The starting design is a nanobody that sits against helices of a DUF2605 domain-containing protein from an unclassified Leptolyngbya. Structures and outcomes alike are computed, not measured, with each effect judged by comparing predicted interfaces.

Target: MAVMFFPEPSNVPEQPLVQTILEPLLDNFQYWFNEATVLLTAPESNCLDVDNRRTLIERIRVAEKEVATVRVLLAATDGQAGIEPLMVRDWHHLVAQYWQVARQVRQTNYSIQPGDDST

Starting nanobody: QVQLVESGGGSVQAGGSLRLSCAASGSTSSINAMAWFRQAPGKGREGVAVIEHDTHYADAVKGRFTISQDNAKNTLYLQMNSLKPEDTAMYYCAAAFLFLRPQDVFKPELYQYWGQGTQVTVSS

Numbering is sequential along each chain, not by an antibody scheme. In the binder's CDR3 loop, Leu98 rests on target Leu25, while Phe99 lies against target Trp32, His92, Val95 and Trp99 and hydrogen-bonds through its backbone to target Asn28. Binder Arg101 meets target Asn28 and Tyr31, and Pro102 meets target Tyr31 and Trp32. In CDR1, Asn32 hydrogen-bonds to target His92; in CDR2, His53 leans on target Trp99.

## Variant 1: binder Phe97

Aspartate in place of Phe97 is computed to be negative for binding, relative to the start. This CDR3 phenylalanine only grazes target Val88 and His92, yet aspartate yields no reliable pose. A charge may be unwelcome in these largely nonpolar surroundings.

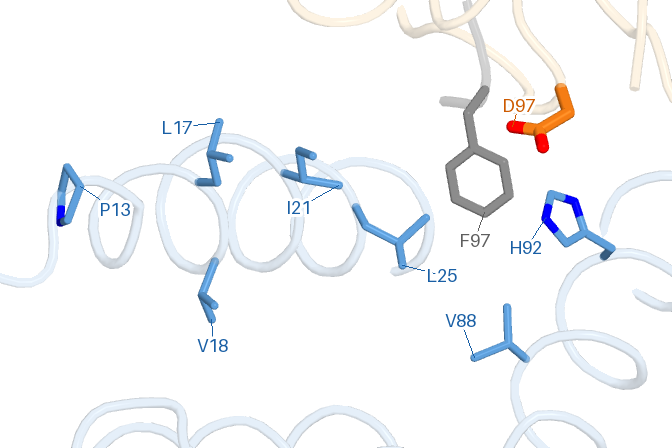
Aspartate (orange) in place of binder Phe97 (gray), with target residues including Leu25, Val88 and His92 in blue. Dashes in these pictures mark polar contacts in a single prediction; some don't hold up in repeat predictions, and the text doesn't count them.

## Variant 2: binder Arg101

In the modelled complex, serine in place of Arg101 gives more favorable binding than the start. Arginine lies against target Asn28 and Tyr31; serine keeps the Tyr31 contact and hydrogen-bonds to Asn28 through both backbone and side chain.

The pose shifts, letting binder Asp104 bond to target Asn28 too, while binder Asn32 and Phe99 lose their hydrogen bonds. A short polar side chain probably fits more snugly here. This becomes the working design.

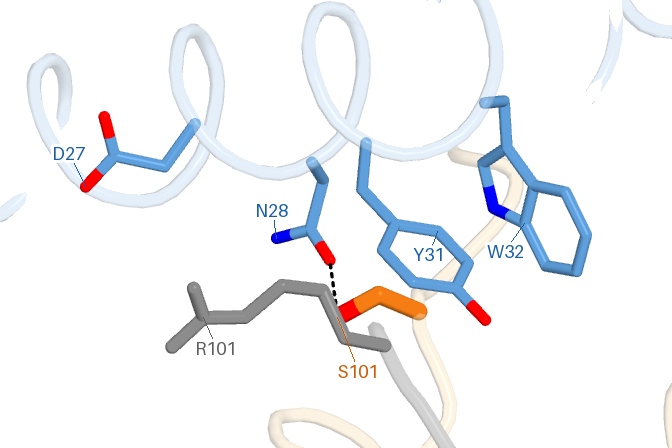
Serine in place of Arg101, with target Asn28, Tyr31 and Trp32.

## Variant 3: binder Phe99

Asparagine in place of Phe99 is expected to leave the binder far less able to bind than the working design. The phenyl ring contacts target His92, Val95, Ala96 and Trp99, whereas asparagine gives no dependable placement. A polar amide likely covers this hydrophobic patch poorly.

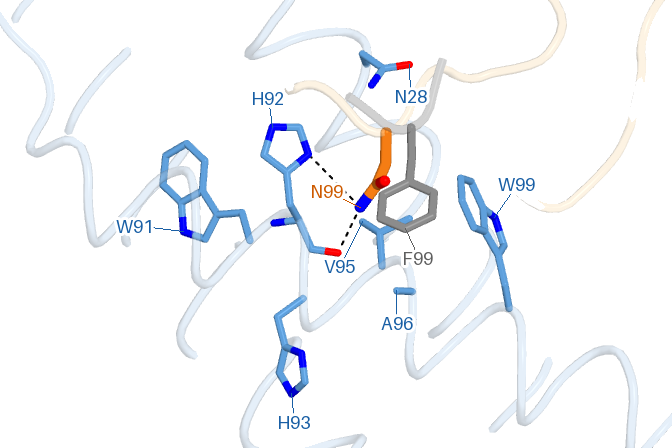
Asparagine in place of Phe99, with target His92, Val95, Ala96 and Trp99.

## Variant 4: binder Leu110

With arginine in place of Leu110, predicted affinity falls far below the working design's. This CDR3 leucine rests on target Pro24, and with arginine the docking becomes uncertain. A long, charged side chain seems a poor partner for proline's nonpolar ring.

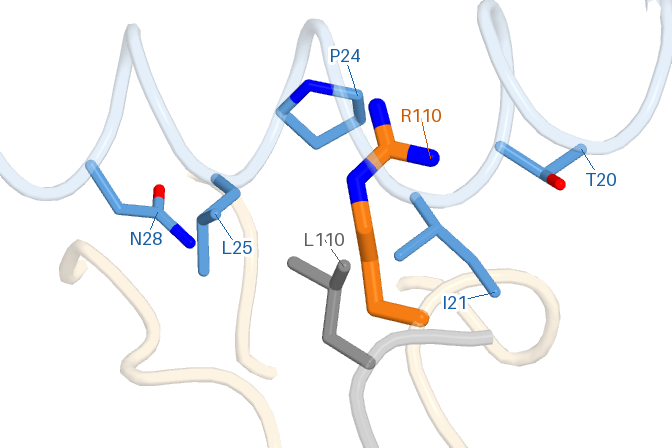
Arginine in place of Leu110, with target Ile21, Pro24 and Leu25.

## Variant 5: binder Leu110

Should threonine be adopted in place of Leu110, the target is predicted to be held much more weakly. Again no trustworthy pose emerges. Since an uncharged replacement also suffers, target Pro24 may need leucine's nonpolar reach.

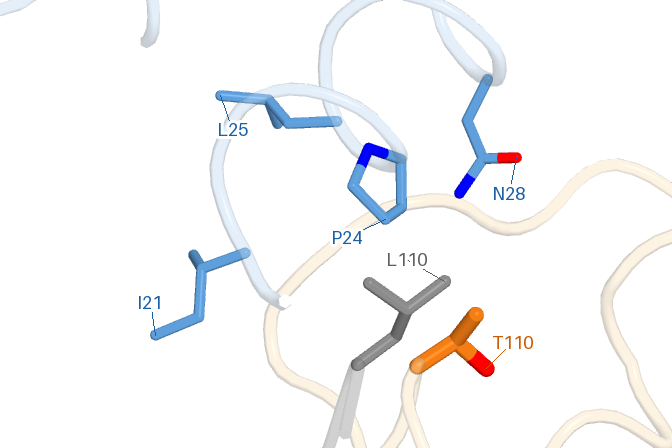
Threonine in place of Leu110, with target Ile21, Pro24 and Leu25.

## Variant 6: binder Phe97

Computed against the working design, valine in place of Phe97 is negative for binding. Phenylalanine just brushes target His92, and valine leaves the pose unresolved. So light a contact hardly explains the loss, but hydrophobicity alone appears insufficient.

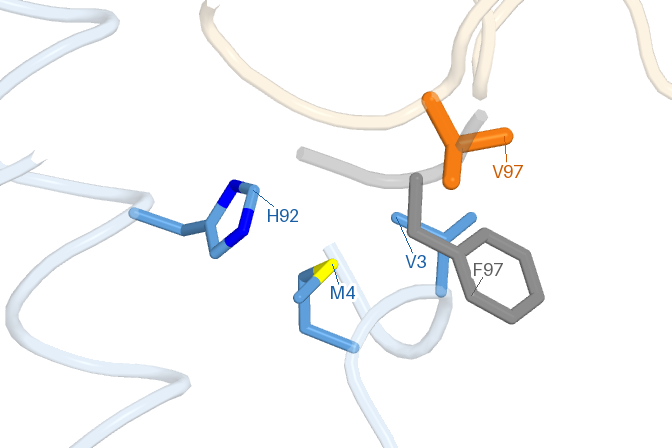
Valine in place of Phe97, with target Val3, Met4 and His92.

## Variant 7: binder Ser101

Modelled with the target, the variant with glutamine in place of Ser101 binds far less favorably than the working design. Serine bonds to target Asn28 and touches Tyr31, while glutamine produces no convincing arrangement. Its amide can form hydrogen bonds but probably extends too far.

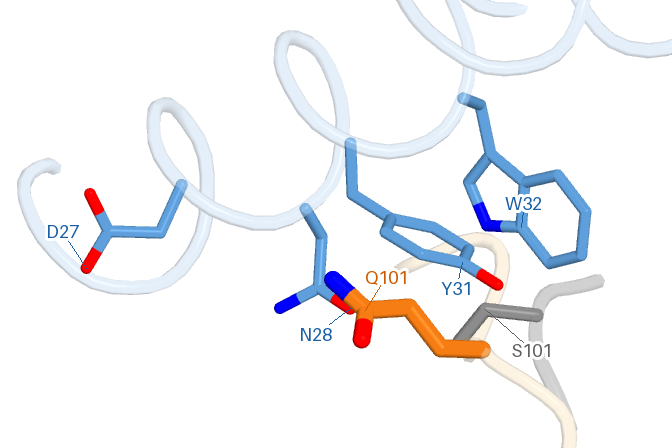
Glutamine in place of Ser101, with target Asn28 and Tyr31.

## Variant 8: binder Ala96

Serine in place of Ala96 is predicted to leave the binder better able to bind. Neither residue contacts the target consistently, so the contacts do not explain the gain; the added hydroxyl might influence CDR3's shape. The working design now carries Ser96 alongside Ser101.

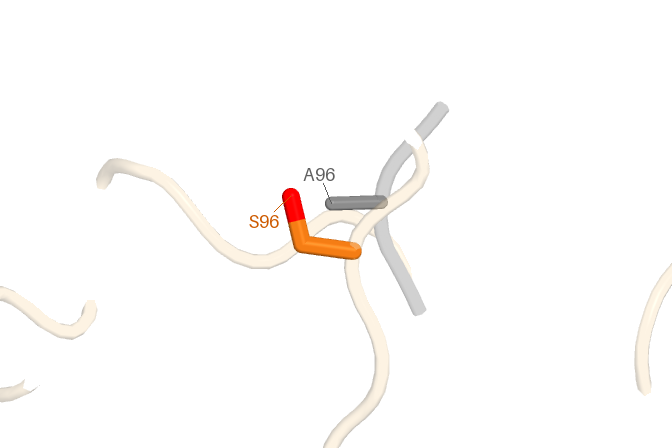
Serine in place of binder Ala96, with no target residue near enough to show.

## Variant 9: binder Phe99

With proline in place of Phe99, computed affinity improves over the working design. Phenylalanine lies against target His92, Val95, Ala96 and Trp99. In a shifted pose, proline nestles among target Phe29, Trp32 and Trp99, keeping a backbone hydrogen bond to Trp32.

Proline stacks well on aromatic rings and restrains the backbone, which may outweigh a lost salt bridge between binder Asp54 and target Arg106. Pro99 joins the working design.

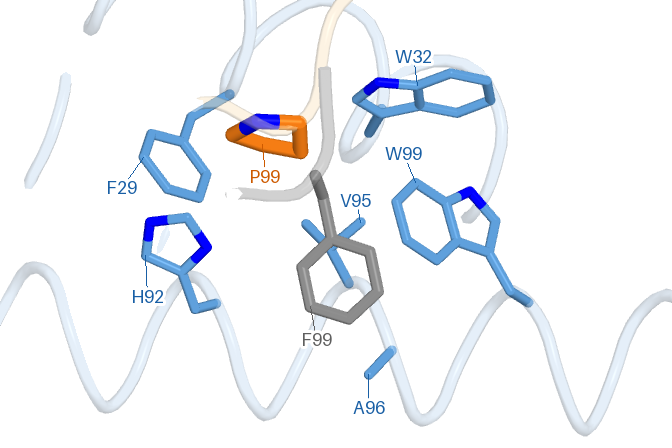
Proline in place of Phe99, with target Phe29, Trp32 and Trp99.

## Variant 10: binder Phe97

If this working design takes aspartate in place of Phe97, its grip is expected to weaken greatly. Phenylalanine now makes a backbone hydrogen bond to target His92; aspartate instead touches target Ala2. The binder moves, and its Pro99 loses both packing and bonding to target Trp32, suggesting that Phe97 helps position the loop.

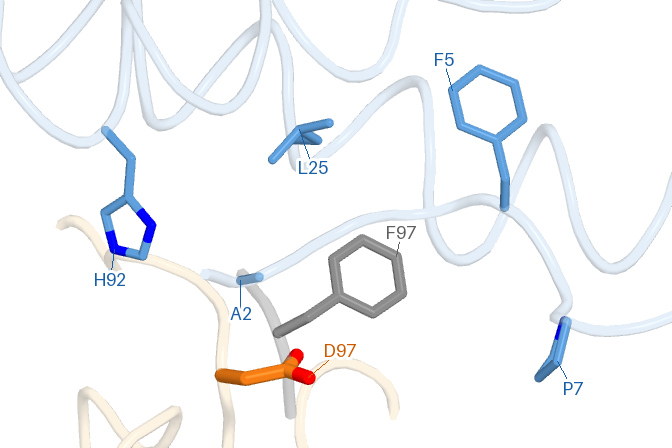
Aspartate in place of Phe97, with target Ala2, Phe5 and His92.

## Variant 11: binder Ser101

Lysine in place of Ser101 is computed to hinder binding relative to the working design. It retains the backbone bond to target Asn28 and the contact with Tyr31, but lacks serine's side-chain bond. As the pose shifts, binder Asp104 also lets go of Asn28, so serine seems to support its neighbor.

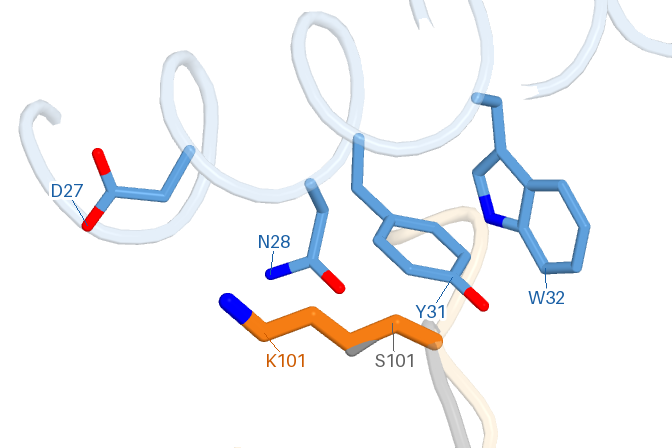
Lysine in place of Ser101, with target Asn28 and Tyr31.

## Variant 12: binder Ser101

In the modelled complex, glutamate in place of Ser101 makes binding much less favorable than in the working design. Serine's hold on target Asn28 and Tyr31 gives way to an uncertain pose. Length is again a likely problem, perhaps compounded by repulsion from target Asp27.

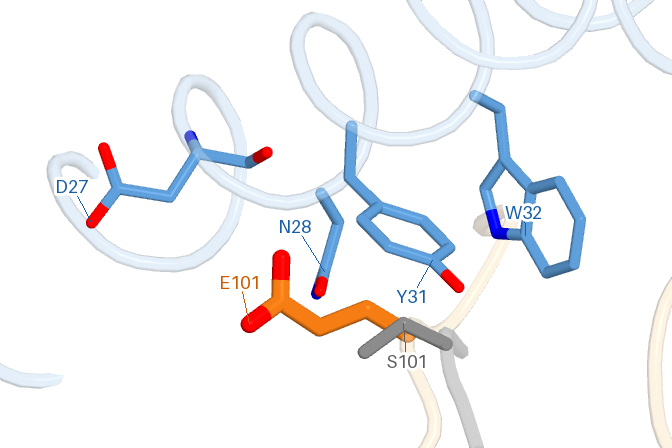
Glutamate in place of Ser101, with target Asp27, Asn28 and Tyr31.

## Variant 13: binder Asn32

Leucine in place of Asn32 is expected to leave the binder about as able to bind. Asparagine now only skims target Trp99, whereas leucine packs against it and His92.

In the shifted pose, binder Asp54 regains its salt bridge with target Arg106 and Pro99 reaches target Val95, but Pro102 leaves target Trp32. These changes apparently offset each other, and Asn32 stays.

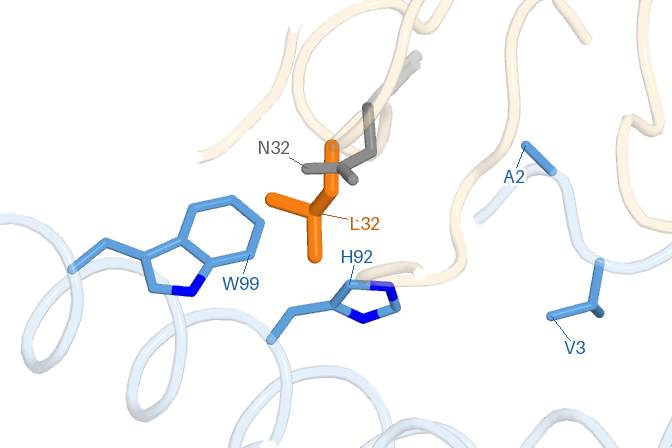
Leucine in place of Asn32, with target His92 and Trp99.

## Variant 14: binder Asn32

With tyrosine in place of Asn32, predicted affinity is on par with the working design. Tyrosine turns the faint contact into packing against target His92 and Trp99, adding a hydrogen bond to the His92 backbone. The same gains and loss occur elsewhere as with leucine, suggesting another even trade. Tyrosine is not kept.

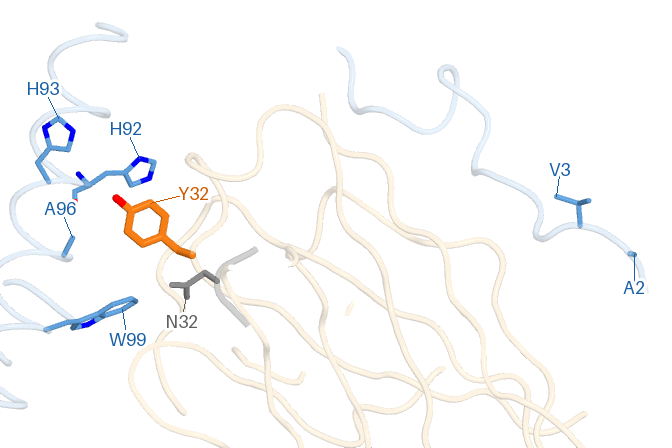
Tyrosine in place of Asn32, with target His92, Ala96 and Trp99.

## Variant 15: binder Glu52

Should glycine be adopted in place of Glu52, the target is predicted to be held about equally tightly. This CDR2 position loses its contact with target Trp99, and binder Pro102 slips off target Trp32. Neither contact seems essential, though the working design keeps Glu52.

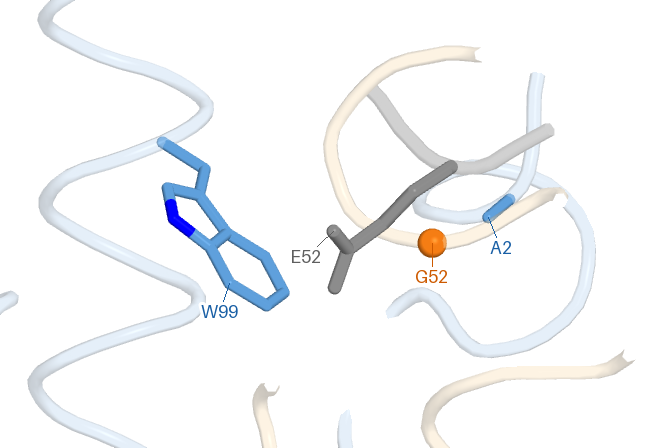
Glycine in place of Glu52, with target Ala2 and Trp99.

## Variant 16: binder Ile31

Computed against the working design, leucine in place of Ile31 is roughly neutral for binding. This CDR1 isoleucine grazes target Phe5, while leucine finds no lasting partner, suggesting a peripheral position. A shift brings binder Gln112 against target Leu17 without net benefit, and Ile31 remains.

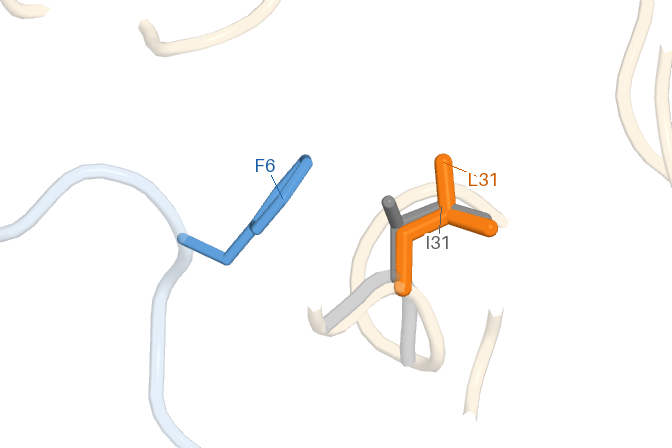
Leucine in place of Ile31, with target Phe6 and the old binder overlaid on the new pose.

## Variant 17: binder Asp104

As modelled, the variant with asparagine in place of Asp104 binds less favorably than the working design. Both residues touch and hydrogen-bond to target Asn28, and asparagine also bonds to the backbone of target Pro24, in a different pose. These contacts do not explain the decline; aspartate's charge may help maintain the earlier arrangement.

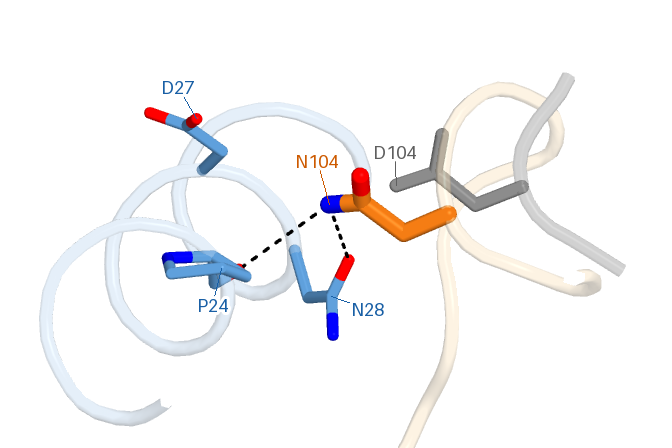
Asparagine in place of Asp104, with target Pro24, Asp27 and Asn28.

## The final design

The best design is variant 9, with serine in place of Ala96, proline in place of Phe99 and serine in place of Arg101. Its predicted binding is far better than the start's, with moderate confidence in the modelled interface.

Final nanobody: QVQLVESGGGSVQAGGSLRLSCAASGSTSSINAMAWFRQAPGKGREGVAVIEHDTHYADAVKGRFTISQDNAKNTLYLQMNSLKPEDTAMYYCAASFLPLSPQDVFKPELYQYWGQGTQVTVSS

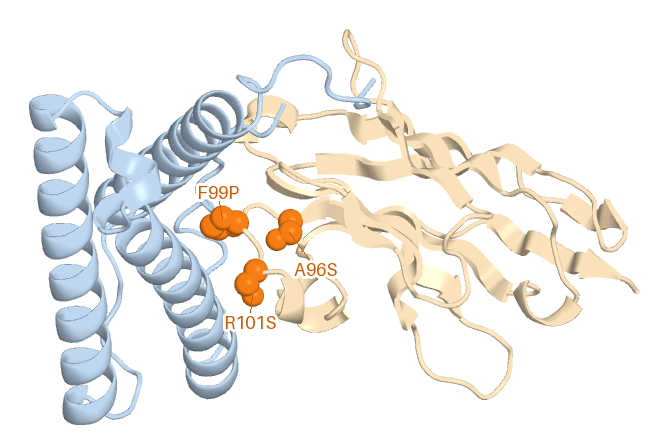
The final complex, with the target pale blue, the binder pale orange and substituted side chains as orange spheres.

## What this target wants

The predictions favor a CDR3 that combines nonpolar packing with close hydrogen bonding. They prefer proline at binder position 99, against target Phe29, Trp32 and Trp99, and a small serine at 101 with aspartate at 104, both engaging target Asn28. They also favor phenylalanine at 97 near target His92, leucine at 110 on target Pro24 and, without steady contact, serine at 96. Binder His53, Leu98 and Pro102 add packing, but alternatives there are untested.

The predictions argue against long side chains at binder position 101, asparagine at 99 or 104, aspartate or valine at 97, and arginine or threonine at 110. The substitutions tried at binder positions 31, 32 and 52 make little predicted difference, even when they add contacts.